The target was a MIP18 family-like domain-containing protein from Chloroflexota, and the starting design was a 126-residue nanobody set against one of its strands and the neighbouring helices and loops. All structures and binding outcomes here were computed, not measured.

Target sequence: MTENTEDVVLEALRGVIDPEIGLNVVELGLIRDLEVENGHTKITMILTTPFCPYGPAMIEQVRRTADEASGGTTEVEIGTELWDPSMMEEGAGGDWGLF

Starting design: EVQLVESGGGLVQPGGSLRLSCAASGFSVSSRIMSWVRQAPGKGLEWIGRIDLVGKTAYNPSLKSLVTISRDNSKNTLYLQMNSLRAEDTATYYCARHPMGSGGVEDDDLSALDYWGQGTTVTVSS

The predicted pose of the binder on its target:
């Protein structure tokens, strides 16, 4: 009922860290959409900058993490949106500073 | 296999409030950007707002003070809260799913939304 494979994959992706910012790709708002169908996961991802030198490594980490979480195969596509800090999940990066 | 089913419409007095529901099946509502759209009798589609994977919302500026979009992931259900309803809010209300890779949407191409519910009708009558 509440345990869609898409939700399992999305939660697992919180383990993938952007090394420039130190926050995970989900809380940064980098995962724009995600679909699991017949054991295959499609992910649309963006990067905080178009020329991030860690981009290829992060994309591969996202792919591997999704493979492990779904038990299947994954393709990651780079979206065309420009990242903006307003895309970040509420409270991301500020937990320590608020208390 | 993908389905969206809206509910909660009906007759309401001006100034009243109403919460619409959109029950999804065949996919997770938290994995896709989702929108609410309405169509008043004899008018075109009007985008109301959207919610993204981390719960961030954006609204049509003309409706922003009247509506709130929320989601209950455990029920795979999207909600539209409407307040201070007026006769001009009489419309059929739809939830719709954004296609993969479409990015943020203000209201440019509502015809591109890939799955729609059948709609729920709200009538505001004094």

Numbering is sequential along each chain and follows no antibody scheme. In CDR1, Ser28 and Ser30 hydrogen-bonded to target Asp7, Ser31 paired backbones with target Leu34, and Arg32 formed a salt bridge with target Glu35. CDR2 placed Leu53 against target Ile31 to Asp33, with Val54 and Lys56 at the target's Met88 to Glu90 loop. From CDR3, Met100 lay across the strand residues and the Gly101 backbone hydrogen-bonded to target Asp33. This design was the first baseline, meaning the best design so far, on which substitutions were made and judged.

## Design 1: Met100Pro

Met100Pro replaced the CDR3 methionine that rested on target Asp33, Leu34, Glu35 and Lys42. It was predicted to be severely damaging, and no reliable binding pose emerged. Proline probably could not cover the surface spanned by the long methionine.

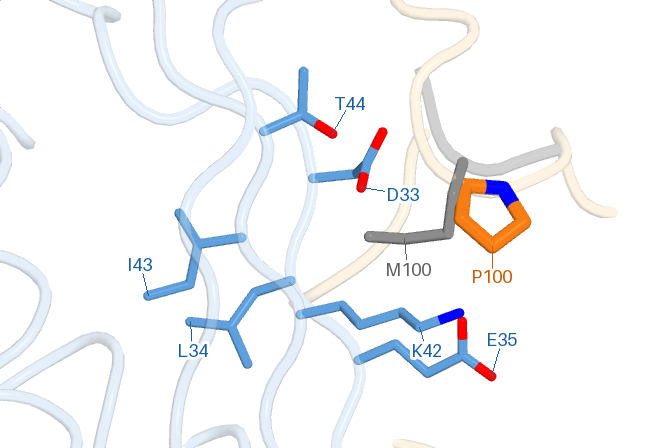
Met100Pro (old side chain gray, new orange) with target residues in blue, including Asp33, Leu34, Glu35 and Lys42. Dashes in these pictures mark polar contacts in a single prediction; the discussion ignores those that don't recur across predictions.

## Design 2: Leu53Phe

Leu53Phe enlarged a CDR2 residue seated against target Ile31, Arg32 and Asp33. The result was expected to be a much weaker binder. The nanobody could not be placed with confidence, suggesting that a rigid aromatic ring fitted this spot poorly.

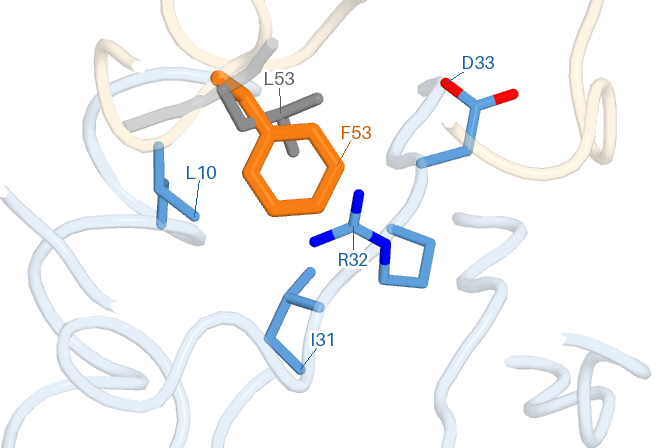
Leu53Phe beside target Leu10, Ile31, Arg32 and Asp33.

## Design 3: Val54Trp

In CDR2, Val54Trp exchanged a small side chain touching target Glu89 for an indole. Binding was predicted to weaken sharply. No convincing complex formed, perhaps because the space beside the target loop did not suit so much bulk.

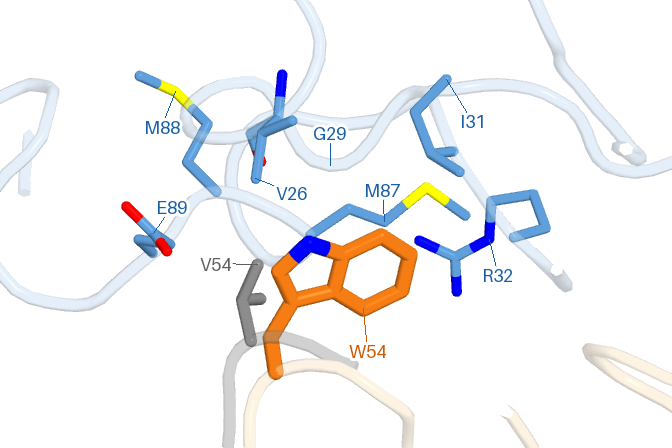
Val54Trp among target Val26, Ile31, Met87 and Glu89.

## Design 4: Met100Val

Met100Val shortened the side chain spanning target Asp33 to Glu35 and Lys42. This was predicted to impair binding greatly, and the pose became uncertain. Hydrophobic character alone was apparently insufficient without methionine's reach and flexibility.

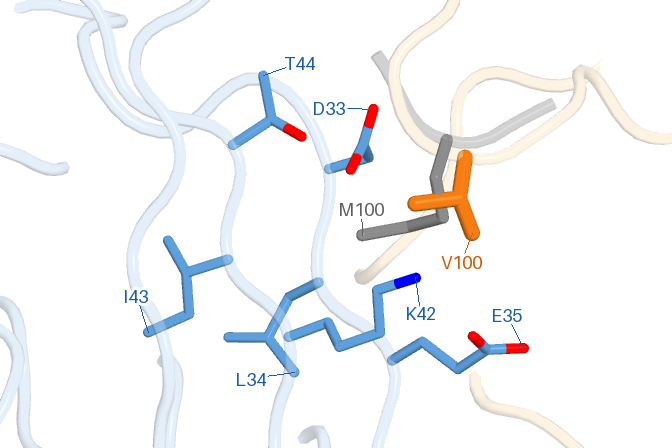
Met100Val against target Asp33, Leu34, Glu35 and Lys42.

## Design 5: Leu53His + Gly103Met

Leu53His + Gly103Met altered the leucine on target Ile31 to Asp33 and a CDR3 glycine that grazed target Glu81. The pair was predicted to be highly damaging and gave no dependable pose. A polar ring at 53 or added bulk at 103 could have been responsible.

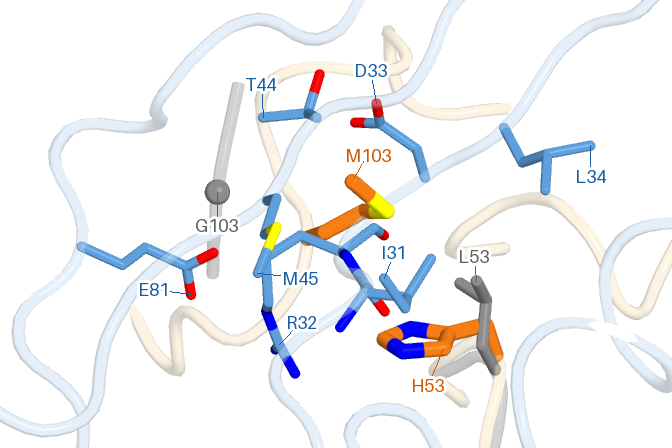
Leu53His + Gly103Met laid onto the baseline pose, with target Ile31, Arg32, Asp33 and Glu81.

## Design 6: Ile33Gln

Ile33Gln put an amide at a CDR1 position that only brushed target Arg32. It was predicted to be tolerated, with no clear gain, and was not kept. Glutamine lightly touched target Arg32 and Glu81, so neither side chain seemed to contribute much directly.

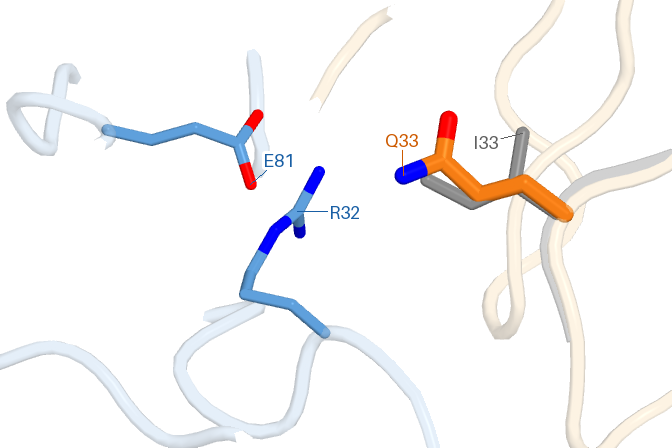
Ile33Gln near target Arg32 and Glu81.

## Design 7: Ser31Leu

Ser31Leu replaced the CDR1 serine that sat against target Glu6 and Leu34 and hydrogen-bonded to the latter's backbone. A far weaker binder was expected. With no credible pose to inspect, one plausible reading is that leucine was too large to let the backbones pair.

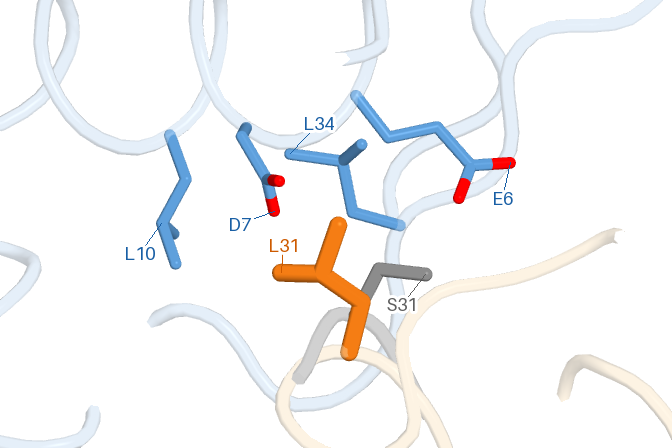
Ser31Leu facing target Glu6, Asp7, Leu10 and Leu34.

## Design 8: Asp52Trp

Asp52Trp swapped a CDR2 carboxylate, in marginal contact with target Arg32, for a large aromatic group. It was predicted to strengthen binding greatly and became the baseline. Tryptophan only skimmed target Arg32 and Glu81, and binder Ser30 lost its hydrogen bond to target Asp7, so the contacts did not explain the gain. Removing negative charge near an acidic target, or steadying the binder's loops, may have helped.

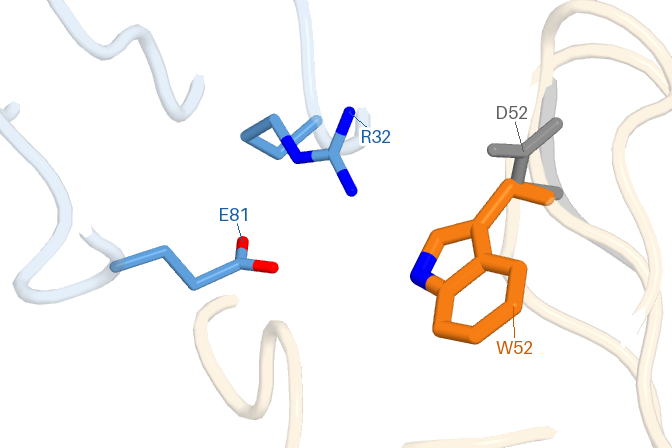
Asp52Trp alongside target Arg32 and Glu81.

## Design 9: Ser28Lys + Met100Arg

Ser28Lys + Met100Arg added positive charge where serine had touched target Asn4 and hydrogen-bonded to Asp7, and where methionine had covered target Asp33 to Glu35 and Lys42. The combination was predicted to impair binding severely. No trustworthy pose remained. Nearby target acids apparently could not compensate for the original fit, although the substitutions' effects were not separable.

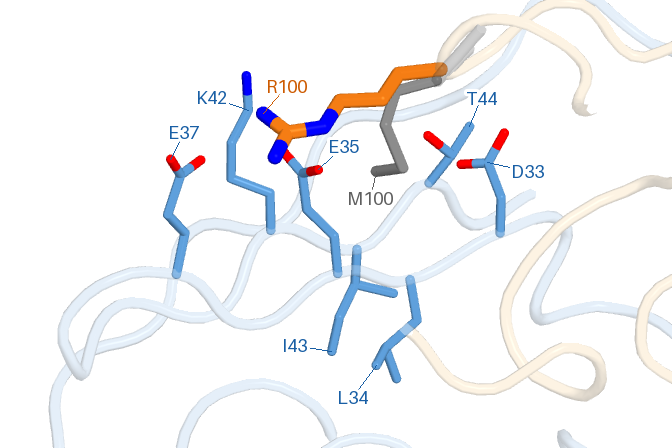
Met100Arg overlaid on the baseline pose, with target Asp33, Glu35, Glu37 and Lys42.

## Design 10: Ser28Gln + Arg32Ala

Ser28Gln + Arg32Ala changed the CDR1 serine at target Asn4 and Asp7 and the arginine paired with target Glu35. Predicted binding weakened markedly, and the nanobody's placement was unresolved. Losing the salt bridge was a likely cost, but glutamine may also have disturbed the helix contact.

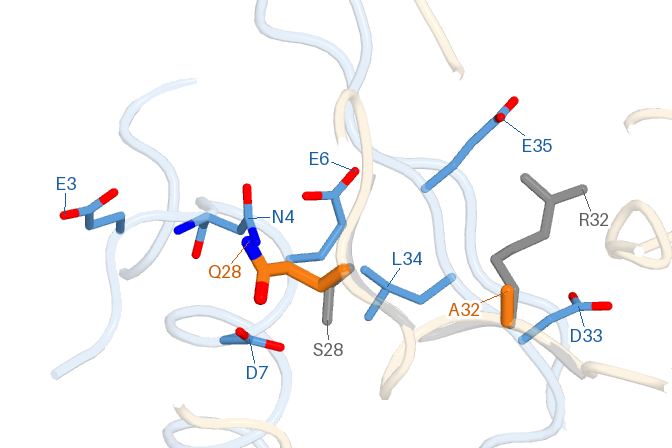
Ser28Gln + Arg32Ala laid onto the baseline pose, with target Asn4, Glu6, Asp7 and Glu35.

## Design 11: Val54Leu + Gly104Leu

Val54Leu + Gly104Leu enlarged the valine now touching target Val26 and Glu89, and a CDR3 glycine without lasting target contact. This design was expected to be a much weaker binder and had no well-defined pose. Crowding at 54 and reduced loop freedom at 104 were both possible causes.

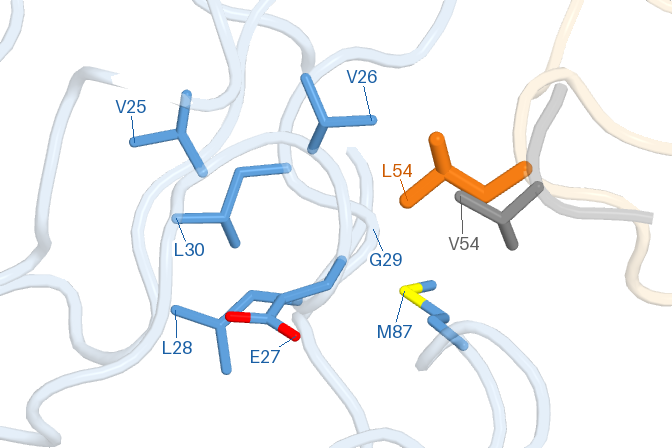
Val54Leu superposed on the baseline pose, near target Val26, Gly29 and Met87.

## Design 12: Gly103Asp + Gly104Glu

Gly103Asp + Gly104Glu made adjacent CDR3 glycines acidic; the first had brushed target Arg32 and Glu81, while the second had no persistent partner. The change was predicted to be strongly damaging. Asp103 lay against target Thr80 and hydrogen-bonded to it but came close to target Glu81, and Glu104 stayed unengaged. Charge repulsion or lost glycine flexibility probably outweighed the new bonds.

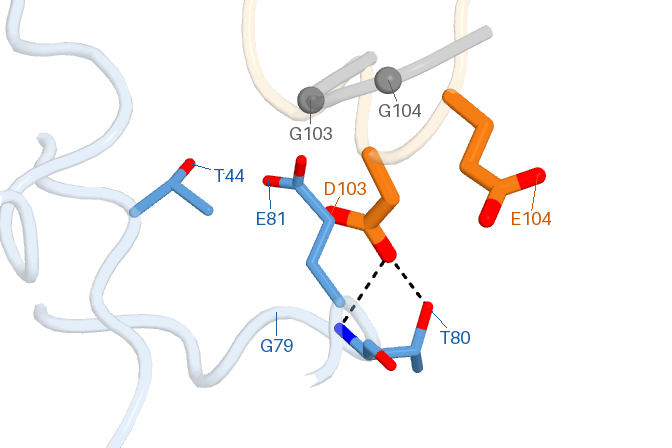
Gly103Asp + Gly104Glu by target Thr44, Gly79, Thr80 and Glu81.

## Design 13: Ile33Gln + Gly104Lys

Ile33Gln + Gly104Lys changed the isoleucine grazing target Arg32 and the unengaged CDR3 glycine. Together they were predicted to weaken binding substantially. Yet Gln33 hydrogen-bonded to the target Arg32 backbone, Lys104 skimmed target Glu81, and binder Ser30 regained its bond to target Asp7. These contacts did not explain the loss. Replacing Gly104 was the likelier cause, though Ile33Gln had been tolerated alone only before Trp52 was present.

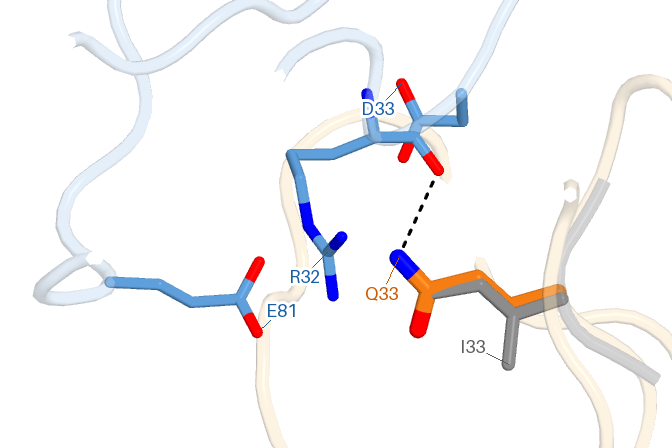
Ile33Gln with target Arg32, Asp33 and Glu81.

## Design 14: Ser31Thr

Ser31Thr added a methyl group to the serine nestled against target Glu6 and Leu34. Predicted binding was essentially unchanged, and the baseline stood. Threonine kept the hydrogen bonds to target Leu34 and reached Leu10, while binder Ser28 traded its contact with target Asn4 for a backbone hydrogen bond to Glu6. The site seemed to have room for a methyl, though not for leucine.

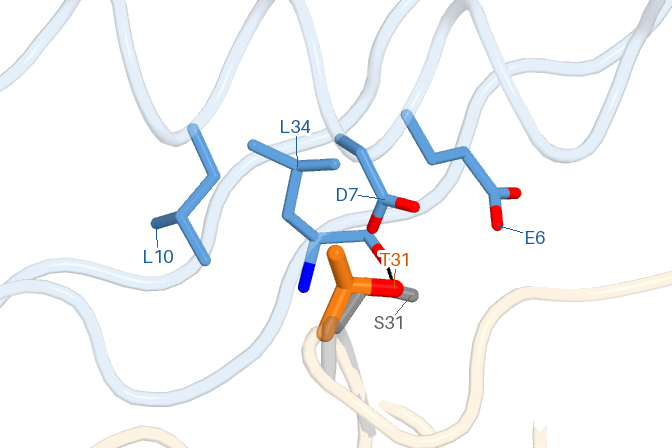
Ser31Thr beside target Glu6, Asp7, Leu10 and Leu34.

## Design 15: Val54Tyr

Val54Tyr placed an aromatic ring where valine met target Val26 and Glu89. It was predicted to impair binding heavily. Tyrosine retained Glu89 but lost Val26, and a new hydrogen bond from binder Lys56 to target Ser86 did not compensate. As with tryptophan, size was the probable problem.

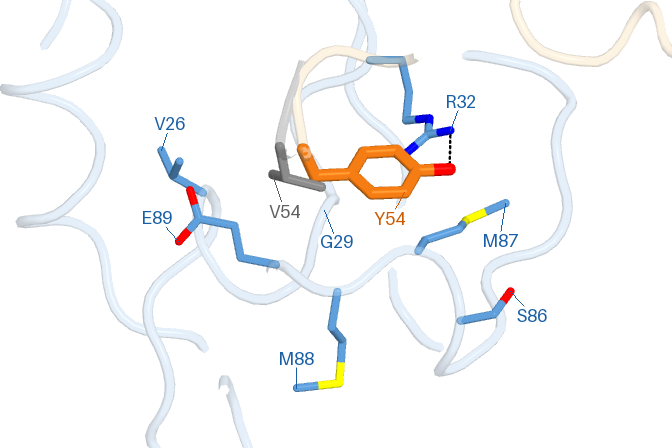
Val54Tyr among target Val26, Ser86, Met88 and Glu89.

## Design 16: Ser31Ala + Pro99Ala

Ser31Ala + Pro99Ala removed the hydroxyl bonded to the target Leu34 backbone and a CDR3 proline in faint contact with target Asp33. The pair was predicted to be advantageous, and both joined Trp52 in the baseline. Ala31 still touched target Glu6 and paired backbones with Leu34, Ala99 remained peripheral, and the binder's Ser28 backbone gained a hydrogen bond to target Glu6. The hydroxyl appeared dispensable, but neither substitution could be credited alone.

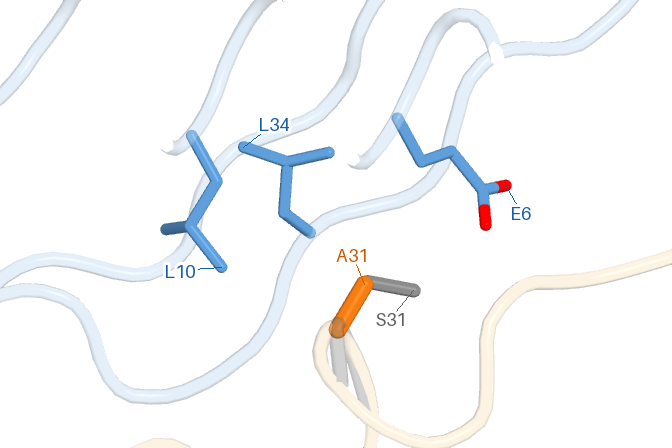
Ser31Ala against target Glu6, Leu10 and Leu34.

## Design 17: Ile33Pro

Ile33Pro replaced the CDR1 isoleucine at the fringe of target Arg32. It was predicted to improve binding and was carried forward. Proline made only glancing contact with target Arg32 and Asp33, while binder Val54 settled against target Val26 again. The benefit may have been indirect, with proline holding CDR1 in a suitable shape.

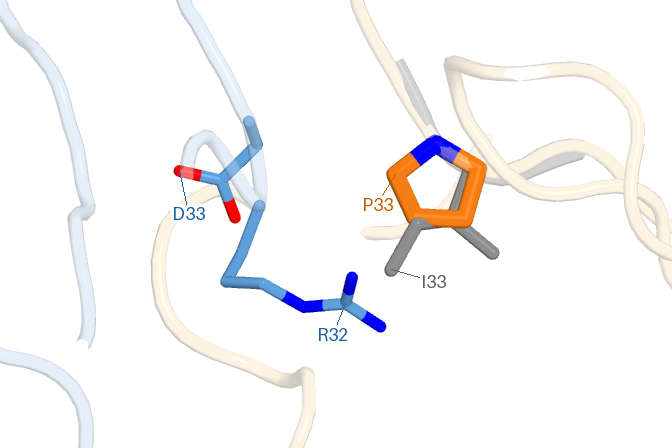
Ile33Pro near target Arg32 and Asp33.

## Design 18: Leu53Val

Leu53Val trimmed the side chain lying on target Ile31 to Asp33. The substitution was predicted to be tolerated but did not displace the baseline. Valine contacted target Leu10 instead, and binder Val54 lost target Val26. Binder Lys56 exchanged its salt bridge with target Glu90 for simple contact, and hydrogen-bonded to the target's Ser86 and Met88 backbones. Gains and losses seemingly balanced.

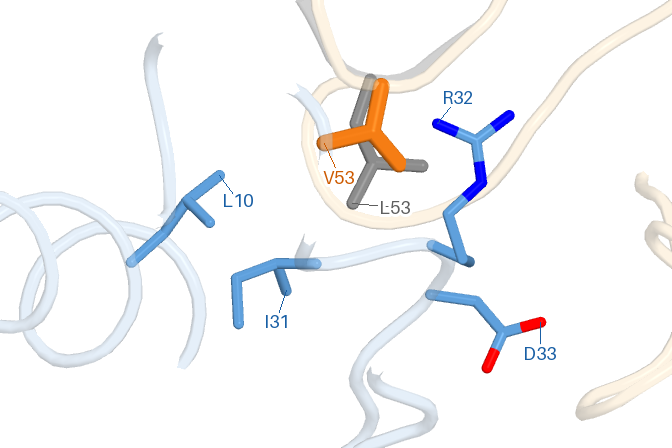
Leu53Val with target Leu10, Ile31, Arg32 and Asp33.

## Design 19: Ser28Gly

Ser28Gly stripped the side chain from a serine that touched target Glu3 and hydrogen-bonded to Asp7 and, through its backbone, Glu6. This design was expected to be a weaker binder and was set aside. Only the backbone bond survived, suggesting that the serine side chain helped hold CDR1 on the helix.

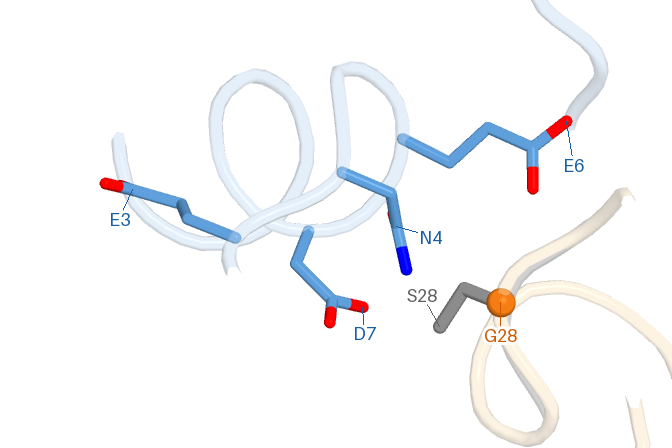
Ser28Gly facing target Glu3, Asn4, Glu6 and Asp7.

## Final design and target preferences

Design 17 ranked highest, carrying Ser31Ala + Ile33Pro + Asp52Trp + Pro99Ala. Its interface was modelled with confidence, and it was expected to be a far stronger binder than the starting design.

Final sequence: EVQLVESGGGLVQPGGSLRLSCAASGFSVSARPMSWVRQAPGKGLEWIGRIWLVGKTAYNPSLKSLVTISRDNSKNTLYLQMNSLRAEDTATYYCARHAMGSGGVEDDDLSALDYWGQGTTVTVSS

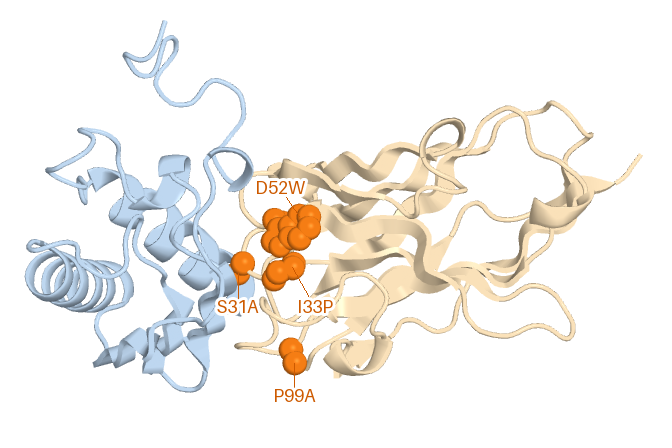
The whole final complex, with the target pale blue, the binder pale orange and side chains differing from the start as orange spheres.

The predictions favored a close fit around the target's Arg32 to Glu35 strand. On the binder, that meant a small residue at 31 for backbone pairing, an aliphatic leucine or valine at 53, and a long, flexible methionine at 100 beside the Gly101 backbone bond. Compact Val54 suited target Val26 and Glu89. Binder Ser28, Arg32 and Lys56 met the target acids Asp7, Glu35 and Glu90 respectively, although only Ser28 was varied alone. Tryptophan at 52 and proline at 33 were favored despite little direct contact.

The predictions disfavored aromatic rings at 53 or 54, leucine at 31, glycine at 28 and shorter side chains at 100. Every design replacing Gly103 or Gly104 also fared much worse, always with a second substitution present, so keeping those glycines was the safer choice.